Q: The target is a DUF3224 domain-containing protein from Streptomyces, possibly a single domain of it: MANLHLKTLKCIETEDWVGNDDPKLAVNGQNILLPSMGGGQKYAIDEYHAFDGEVTITLHEADGLPGDRSDLLGSHTLTEEGSGILNFTKDGANYQLSYTLTRS

The starting antibody Fv is: VH: EVQLQQSGAELVRPGASVKLSCTTSGFNYEKLVVHWVKQRPEQGLEWIGRLKFRSGGTKYDPKFQGKATITVDTSSNTAYLHLSSLTSEDTAVYYCDGYDLETEMQYWGPGTSVTVSS VL: DIVMTQSPSSLTVTTGEKVTMTCKSSQSLLDKVFGENELTWYQQKPGQSPKLLIYWASTRDSGVPDRFTGSGSGTDFTLSISGVQAEDLAVYYCQNNLKGLATFGAGTKLELK

Structure prediction before any mutation:
Amino acid sequence: MANLHLKTLKCIETEDWVGNDDPKLAVNGQNILLPSMGGGQKYAIDEYHAFDGEVTITLHEADGLPGDRSDLLGSHTLTEEGSGILNFTKDGANYQLSYTLTRS
Amino acid sequence: EVQLQQSGAELVRPGASVKLSCTTSGFNYEKLVVHWVKQRPEQGLEWIGRLKFRSGGTKYDPKFQGKATITVDTSSNTAYLHLSSLTSEDTAVYYCDGYDLETEMQYWGPGTSVTVSS
Amino acid sequence: DIVMTQSPSSLTVTTGEKVTMTCKSSQSLLDKVFGENELTWYQQKPGQSPKLLIYWASTRDSGVPDRFTGSGSGTDFTLSISGVQAEDLAVYYCQNNLKGLATFGAGTKLELK
Repeated sequence: MANLHLKTLKCIETEDWVGNDDPKLAVNGQNILLPSMGGGQKYAIDEYHAFDGEVTITLHEADGLPGDRSDLLGSHTLTEEGSGILNFTKDGANYQLSYTLTRS
Repeated sequence: EVQLQQSGAELVRPGASVKLSCTTSGFNYEKLVVHWVKQRPEQGLEWIGRLKFRSGGTKYDPKFQGKATITVDTSSNTAYLHLSSLTSEDTAVYYCDGYDLETEMQYWGPGTSVTVSS
Repeated sequence: DIVMTQSPSSLTVTTGEKVTMTCKSSQSLLDKVFGENELTWYQQKPGQSPKLLIYWASTRDSGVPDRFTGSGSGTDFTLSISGVQAEDLAVYYCQNNLKGLATFGAGTKLELK
């Protein structure tokens, strides 16, 4: 039994050339609602997600197409306890997600 | 109630430009994405691009770069498709559709017919 | 550039029959992270705007009758209609939306006798 604490998502650089991104963050495929984000902005997520084994965290940029997961910005699979920052940098974007993973 | 209204039919000459409108109502504009789609009678559907309504951010199919420009007037809740240097290839019906990023619901406008005739 | 190839270009059937149409993409549409295919089906009835039928290759949009079934993965996809009804007269388009860009197939026209 493990818990993932998602802390803060920081947008350093958007994937969209002009304007804000509409990021979609997912934990093992379950989406987390986020606001639109532009460069320099931070968003406090502060959510706890229980899981067994490993956890996969993905970030996509939404373009308003049905099933809109086509603009993957990065993917991370975690198993080890600890704290850190996950970087999502594909397609010119730059996002940082701080987290803590604990096991009982 | 969500609605999209499109401007009326256009008859234009080759080489001219045209500006098509898509007036929206009832949307959550923080989450609205407007798409433009071209349909020639014998060619099917072609995606032109999309506009994020609040930010004005756009993305285009590469084959429409230089042909199409998508803009927004947030004071009138209207998205526009500007087509330049018109040829007979541009004769088509042009649809706008609205997609709500939160509800994931898609709504289509009725289309605007553009005829390019010498 | 992803090319979407639909076949056949048209079908003529009677009500109650099962129909199957195909869509092939020039590249895999499978999202390796989520295991979902970025393939969408649209229906366009005569004189009407397009309507979303199916996304992720097999997930029906809200309100779409159970007789519509999408299947396939990777590059080969199928739309089936079991027990075709008169209101199913339409052109059916597949669309990929890989990387936030959309490309439609040329369509399959369904006609009824």

Where is the site?

A: It centers on the target's A62 to L72 loop, with nearby residues such as D22, K24 and T58. Numbering is sequential along each chain. Every structure here is computed, and every binding outcome is inferred from those structures rather than measured.

Q: The start is our first baseline, the design to beat, and it has no reliable pose to read contacts from. What affinity change is expected for heavy-chain K31->R + light-chain V33->F + light-chain E38->Y?

A: None to speak of. The pose stays uncertain, and the baseline stands.

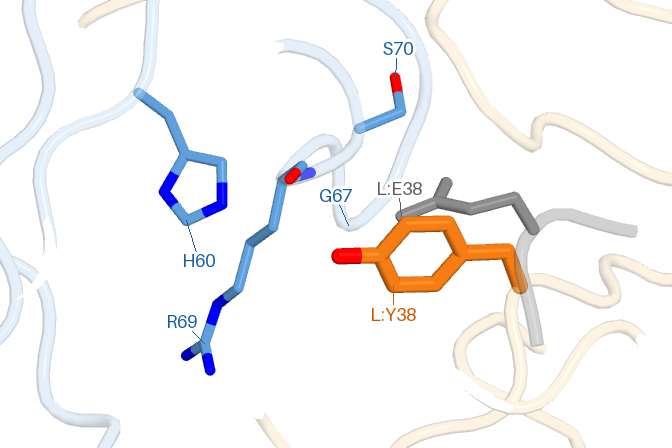
Light-chain E38->Y, with the old side chain gray, the new one orange, and target H60, G67, R69 and S70 blue. Only one of the repeated predictions is pictured each time, with dashes for its possible hydrogen bonds; the text follows the consensus of the predictions, so the two can differ.

Q: Does heavy-chain Y99->E + heavy-chain L101->E + light-chain Y55->R improve on the baseline?

A: No, predicted binding declines. All three replacements add charges, but no dependable pose explains the loss.

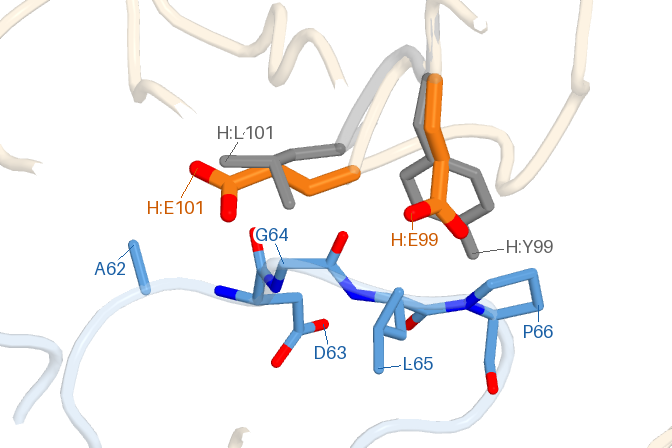
Heavy-chain L101->E + Y99->E near target A62 to P66, with the old binder overlaid on the new pose.

Q: Would light-chain V33->F alone hold the target more firmly?

A: No, it is predicted to hold about as firmly as before, still without a settled pose.

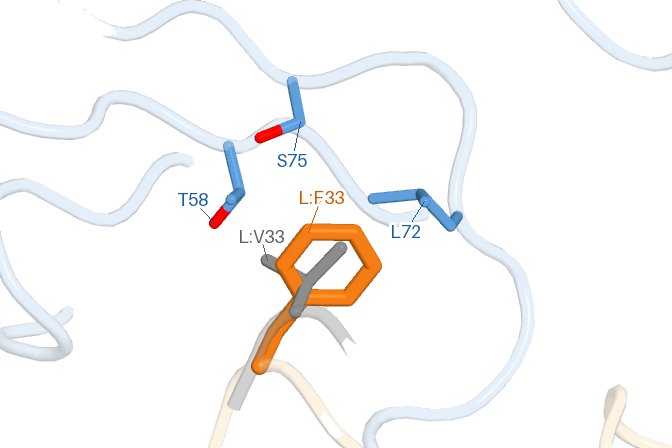
Light-chain V33->F with target T58, L72 and S75.

Q: Suppose light-chain V33->F + E38->Y + L98->F are introduced. What happens to binding?

A: It is predicted to improve, and this becomes the baseline. A pose emerges: light-chain F33 rests on target T56, T58 and S75, light-chain Y38 lies along target D68 to S70 and hydrogen-bonds to the S70 backbone, and light-chain F98 meets target S70. The earlier variants hint that F98 matters, though it may need the other rings.

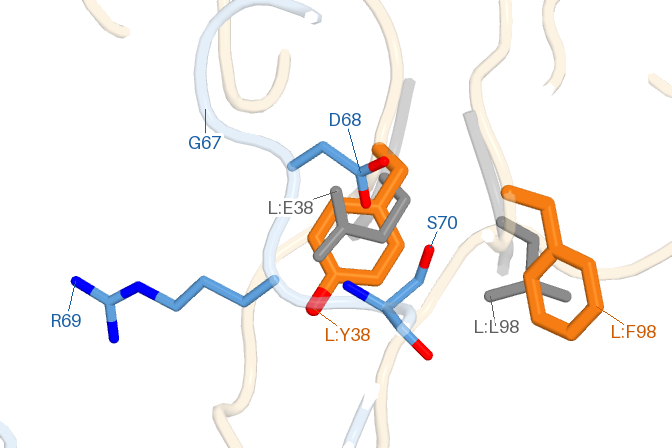
Light-chain E38->Y + L98->F with target G67 to S70.

Q: Heavy-chain V33 sits against target G64, while light-chain Y55 and G100 only graze that loop. Does heavy-chain V33->I + light-chain Y55->K + light-chain G100->P bind more tightly?

A: No, less tightly in the prediction. The pose becomes unreliable, and no single replacement can be blamed.

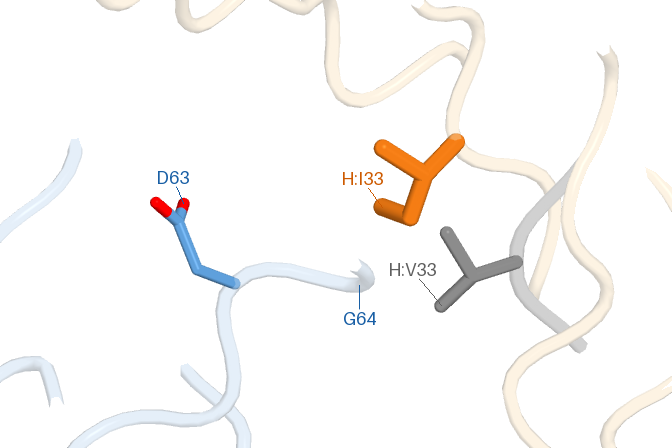
Heavy-chain V33->I with target D63 and G64.

Q: Light-chain N97, in CDR-L3, touches target L65 and D68. What affinity change is expected for N97->S?

A: Essentially none, so asparagine stays. Serine touches the same residues. Heavy-chain hydrogen bonds to target S36 and D63 appear while light-chain Y38 loses its own, perhaps an even trade.

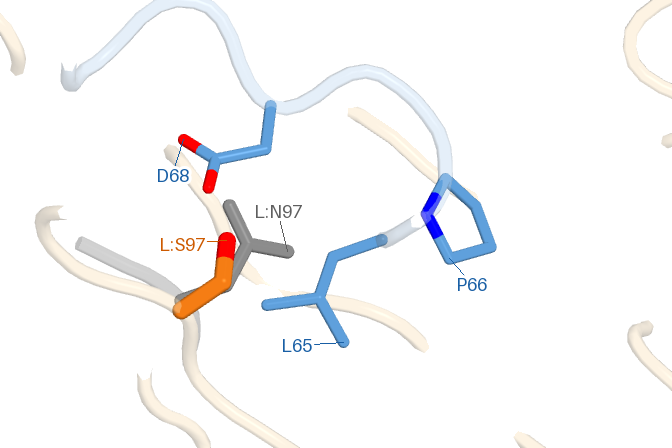
Light-chain N97->S with target L65, P66 and D68.

Q: Light-chain F34, in CDR-L1, lies against target T58, R69 and L72. Does F34->W improve binding?

A: Yes, predicted binding improves, and the replacement is kept. Tryptophan still covers target T58 and R69 and adds a hydrogen bond to the R69 backbone. Its ring NH, which phenylalanine lacks, is the likely reason.

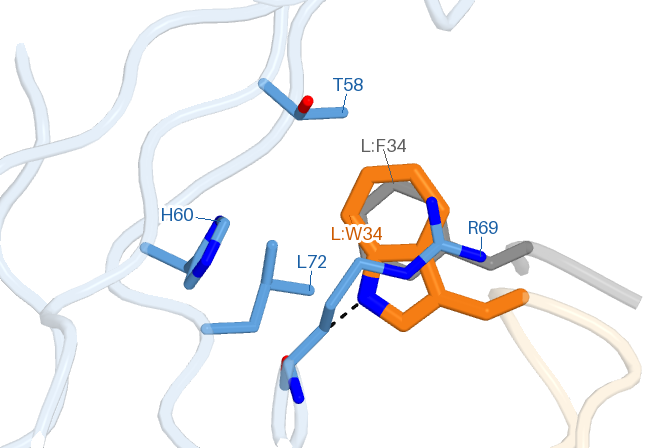
Light-chain F34->W with target T58, H60, R69 and L72.

Q: Heavy-chain L101, in CDR-H3, touches target D22 and A62, and its backbone bonds to target K24. Heavy-chain V33 and light-chain Y55 sit as before. Would heavy-chain V33->I + heavy-chain L101->I + light-chain Y55->M hold more firmly?

A: No, far less firmly by prediction, with no trustworthy pose. Both variants that enlarge heavy-chain V33 and remove light-chain Y55 lose the pose, suggesting crowding at target G64, a need for the tyrosine, or both.

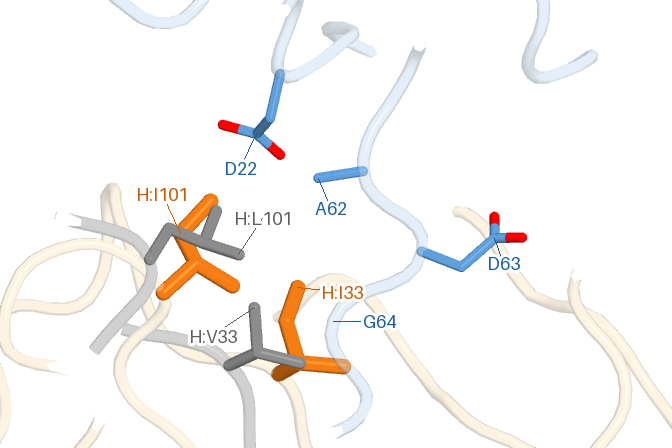
Heavy-chain L101->I + V33->I with target D22 and A62 to G64.

Q: Suppose light-chain N97, still against target L65 and D68, undergoes N97->V. What happens?

A: Modelled binding improves, giving a new baseline. Valine keeps both contacts, and the light-chain K99 backbone gains a hydrogen bond to target D68. A nonpolar side chain probably suits target L65 better than asparagine or serine does.

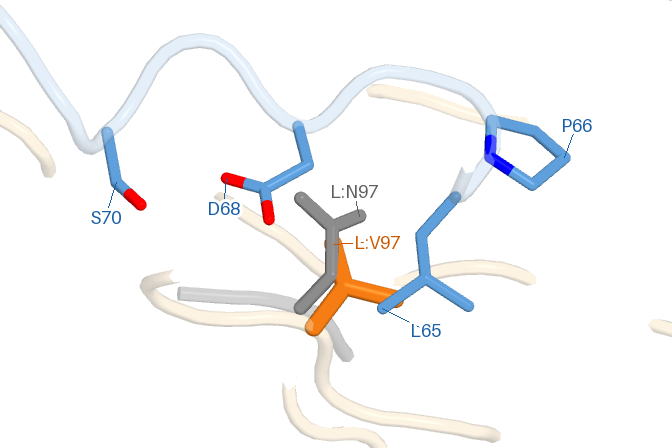
Light-chain N97->V with target L65, P66, D68 and S70.

Q: Heavy-chain G57 and M105 make no lasting contact, while light-chain W56, in CDR-L2, touches target G67 and R69 and bonds to the G67 backbone. Does heavy-chain G57->P + heavy-chain M105->R + light-chain W56->N bind more tightly?

A: Yes, it is predicted to, and all three carry forward. Light-chain N56 keeps the G67 contact and bond, heavy-chain P57 brushes target N20, and heavy-chain R105 has no steady partner. Elsewhere, heavy-chain R50 bonds to the target D63 backbone, and heavy-chain Y99 and light-chain Y55 settle on target L65 and P66 respectively. The loop may seat better, but the credit cannot be divided.

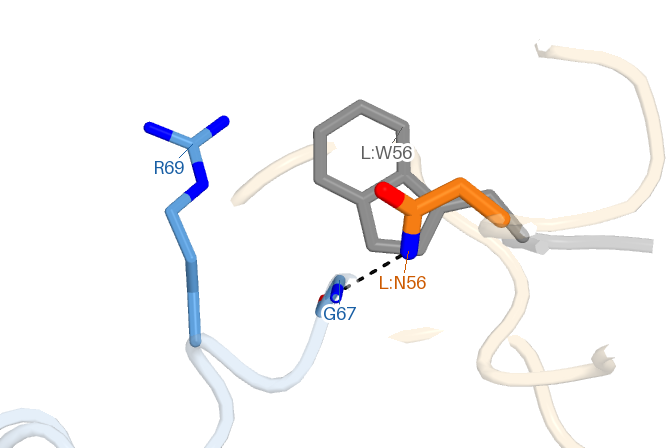
Light-chain W56->N with target G67 and R69.

Q: Light-chain D31 skims target R69 and S70. What is the expected affinity change for D31->W?

A: A decrease. Tryptophan only grazes target S70, so its bulk apparently finds no useful surface to cover.

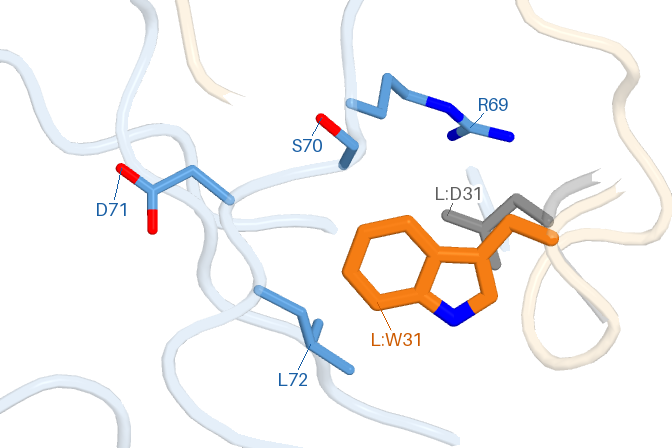
Light-chain D31->W with target R69 to L72.

Q: Light-chain K99 touches target S70 and D71, bonds through its backbone to D68 and S70, and forms a salt bridge with D91. Light-chain F33 covers target T58, L72 and S75, and heavy-chain L101 sits as before. Does heavy-chain L101->I + light-chain F33->Y + light-chain K99->F improve binding?

A: No, predicted binding declines sharply. The isoleucine keeps leucine's contacts, and the tyrosine leaves target T58 but bonds to S75. Light-chain F99 loses the D91 salt bridge and the D68 bond, a plausible cause that this variant does not isolate.

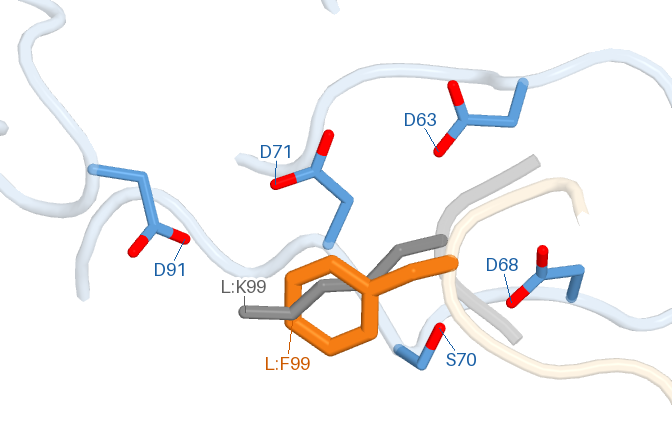
Light-chain K99->F with target D63, D68, S70, D71 and D91.

Q: Heavy-chain E104 pairs with target K24, light-chain D31 skims the loop, and the light-chain G100 backbone bonds to target D68. Would heavy-chain E104->L + light-chain D31->N + light-chain G100->F hold more firmly?

A: No, the modelled hold is much weaker. Leucine loses the salt bridge, asparagine just brushes target S70, and phenylalanine presses on target D63 and D71 without the D68 bond. Light-chain Y38 and K99 also lose hydrogen bonds. Lost charge pairing and crowding may both contribute.

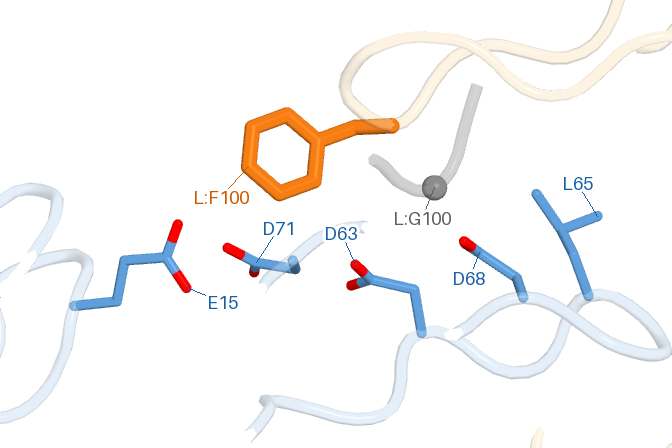
Light-chain G100->F with target E15, D63, L65, D68 and D71.

Q: Light-chain A102 touches target L65. Suppose A102->L is introduced. What happens to binding?

A: It is expected to weaken. Leucine still meets L65, but heavy-chain R50 and light-chain K99 lose their hydrogen bonds to target D63 and D68. The extra bulk probably nudges the loop out of place.

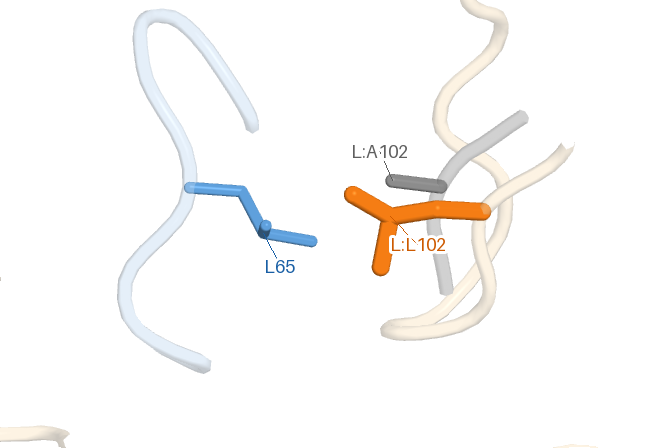
Light-chain A102->L with target L65.

Q: Heavy-chain L101 meets target D22 and A62, heavy-chain E102 meets target L33, and light-chain F33 covers its patch around target T58. Does heavy-chain L101->V + heavy-chain E102->D + light-chain F33->G bind more tightly?

A: No, less tightly as computed. The shorter heavy-chain residues keep their contacts while glycine makes no steady ones, so the missing ring is the likeliest cause, though unproven.

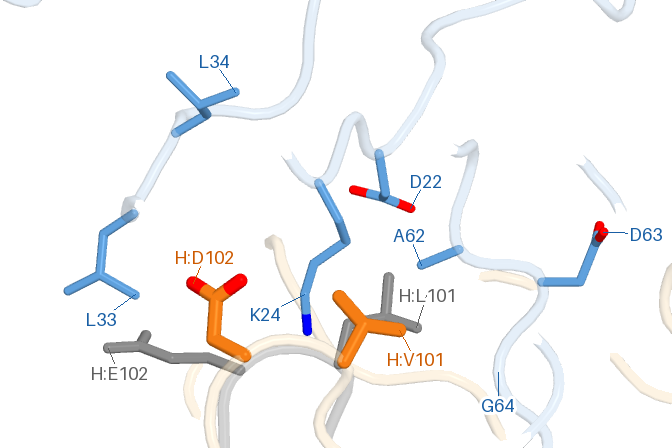
Heavy-chain L101->V + E102->D with target D22, K24, L33 and A62.

Q: Light-chain W34 now covers target T58, R69 and L72 and bonds to the R69 backbone. What affinity change is expected for W34->D?

A: A large decrease. Aspartate forms a salt bridge with R69, but the packing and backbone bond vanish, as do heavy-chain hydrogen bonds to target K24, L34 and D63. A charge pair seems a poor substitute for the ring.

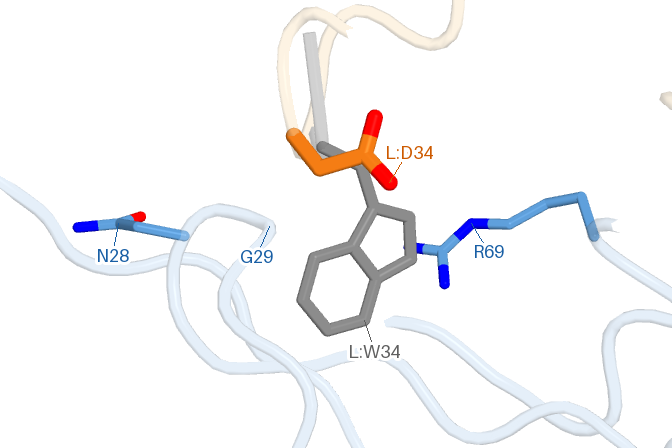
Light-chain W34->D with target N28, G29 and R69, the old binder overlaid on the new pose.

Q: Light-chain D31 still skims the loop, F33 covers its patch, and G100 bonds to target D68. Does light-chain D31->N + F33->W + G100->K improve on the baseline?

A: No, predicted binding falls steeply. Asparagine grazes target S70, tryptophan adds target T56, and lysine forms salt bridges with target E15, D16 and D71. Yet the D68 bond goes, along with the heavy-chain R50 hydrogen bond and K59 salt bridge to target D63, and the light-chain Y38 bond to target S70. As with phenylalanine, a side chain at light-chain position 100 may displace the loop, though neither replacement appears alone.

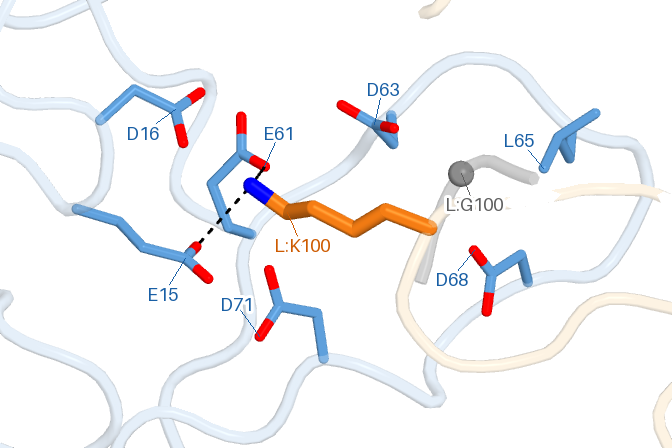
Light-chain G100->K with target E15, D16, D63, D68 and D71.

Q: Light-chain Y38 lies along target G67 to S70 and bonds to the S70 backbone. Would Y38->G hold more firmly?

A: No, about as firmly in the prediction, so tyrosine stays. Glycine has no steady contact, and light-chain N56 loses its bond to target G67, although light-chain Y55 now reaches that residue. The contacts do not explain why this costs so little.

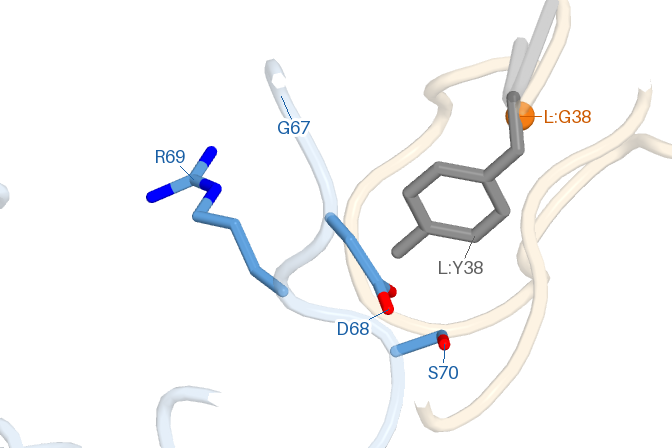
Light-chain Y38->G with target G67 to S70.

Q: Which design is best overall?

A: The one carrying heavy-chain G57->P + M105->R and light-chain V33->F + F34->W + E38->Y + W56->N + N97->V + L98->F. Its predicted binding is far better than the start's, with moderate confidence in the interface.

Its sequence is: VH: EVQLQQSGAELVRPGASVKLSCTTSGFNYEKLVVHWVKQRPEQGLEWIGRLKFRSGPTKYDPKFQGKATITVDTSSNTAYLHLSSLTSEDTAVYYCDGYDLETERQYWGPGTSVTVSS VL: DIVMTQSPSSLTVTTGEKVTMTCKSSQSLLDKFWGENYLTWYQQKPGQSPKLLIYNASTRDSGVPDRFTGSGSGTDFTLSISGVQAEDLAVYYCQNVFKGLATFGAGTKLELK

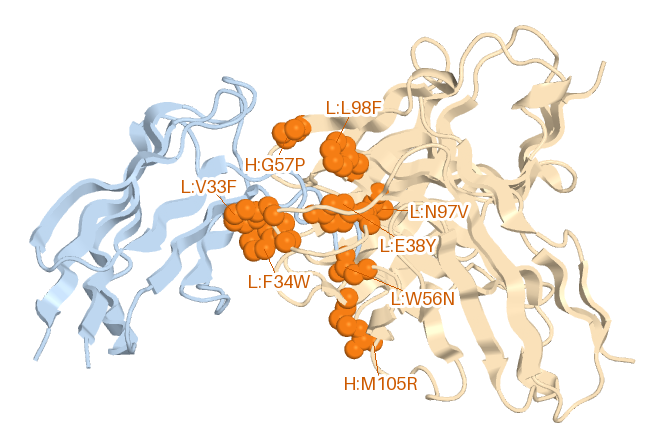
The final complex, with the target pale blue, the binder pale orange, and side chains that differ from the start as orange spheres.

Q: What does this target want from a binder?

A: The predictions favor a close fit around the target's A62 to L72 loop. The clearest preferences are tryptophan at light-chain 34, for packing and a backbone hydrogen bond, and a small nonpolar valine at light-chain 97, beside target L65. Aromatic rings at light-chain 33 and 98 have support only in combination, and light-chain Y38 appears dispensable in the final design.

Around that core, the favored design matches charges: heavy-chain K31, K52, R50 and K59 face target D22, E61 and D63, heavy-chain E104 faces target K24, and light-chain E36 and K99 face target R69 and D91. None of these pairs is probed alone.

The predictions disfavor aspartate at light-chain 34 and added bulk at light-chain 31 and 102. Less directly, they favor keeping heavy-chain V33 and light-chain Y55 and G100, and avoiding new salt bridges that come at the cost of the loop's packing and backbone hydrogen bonds.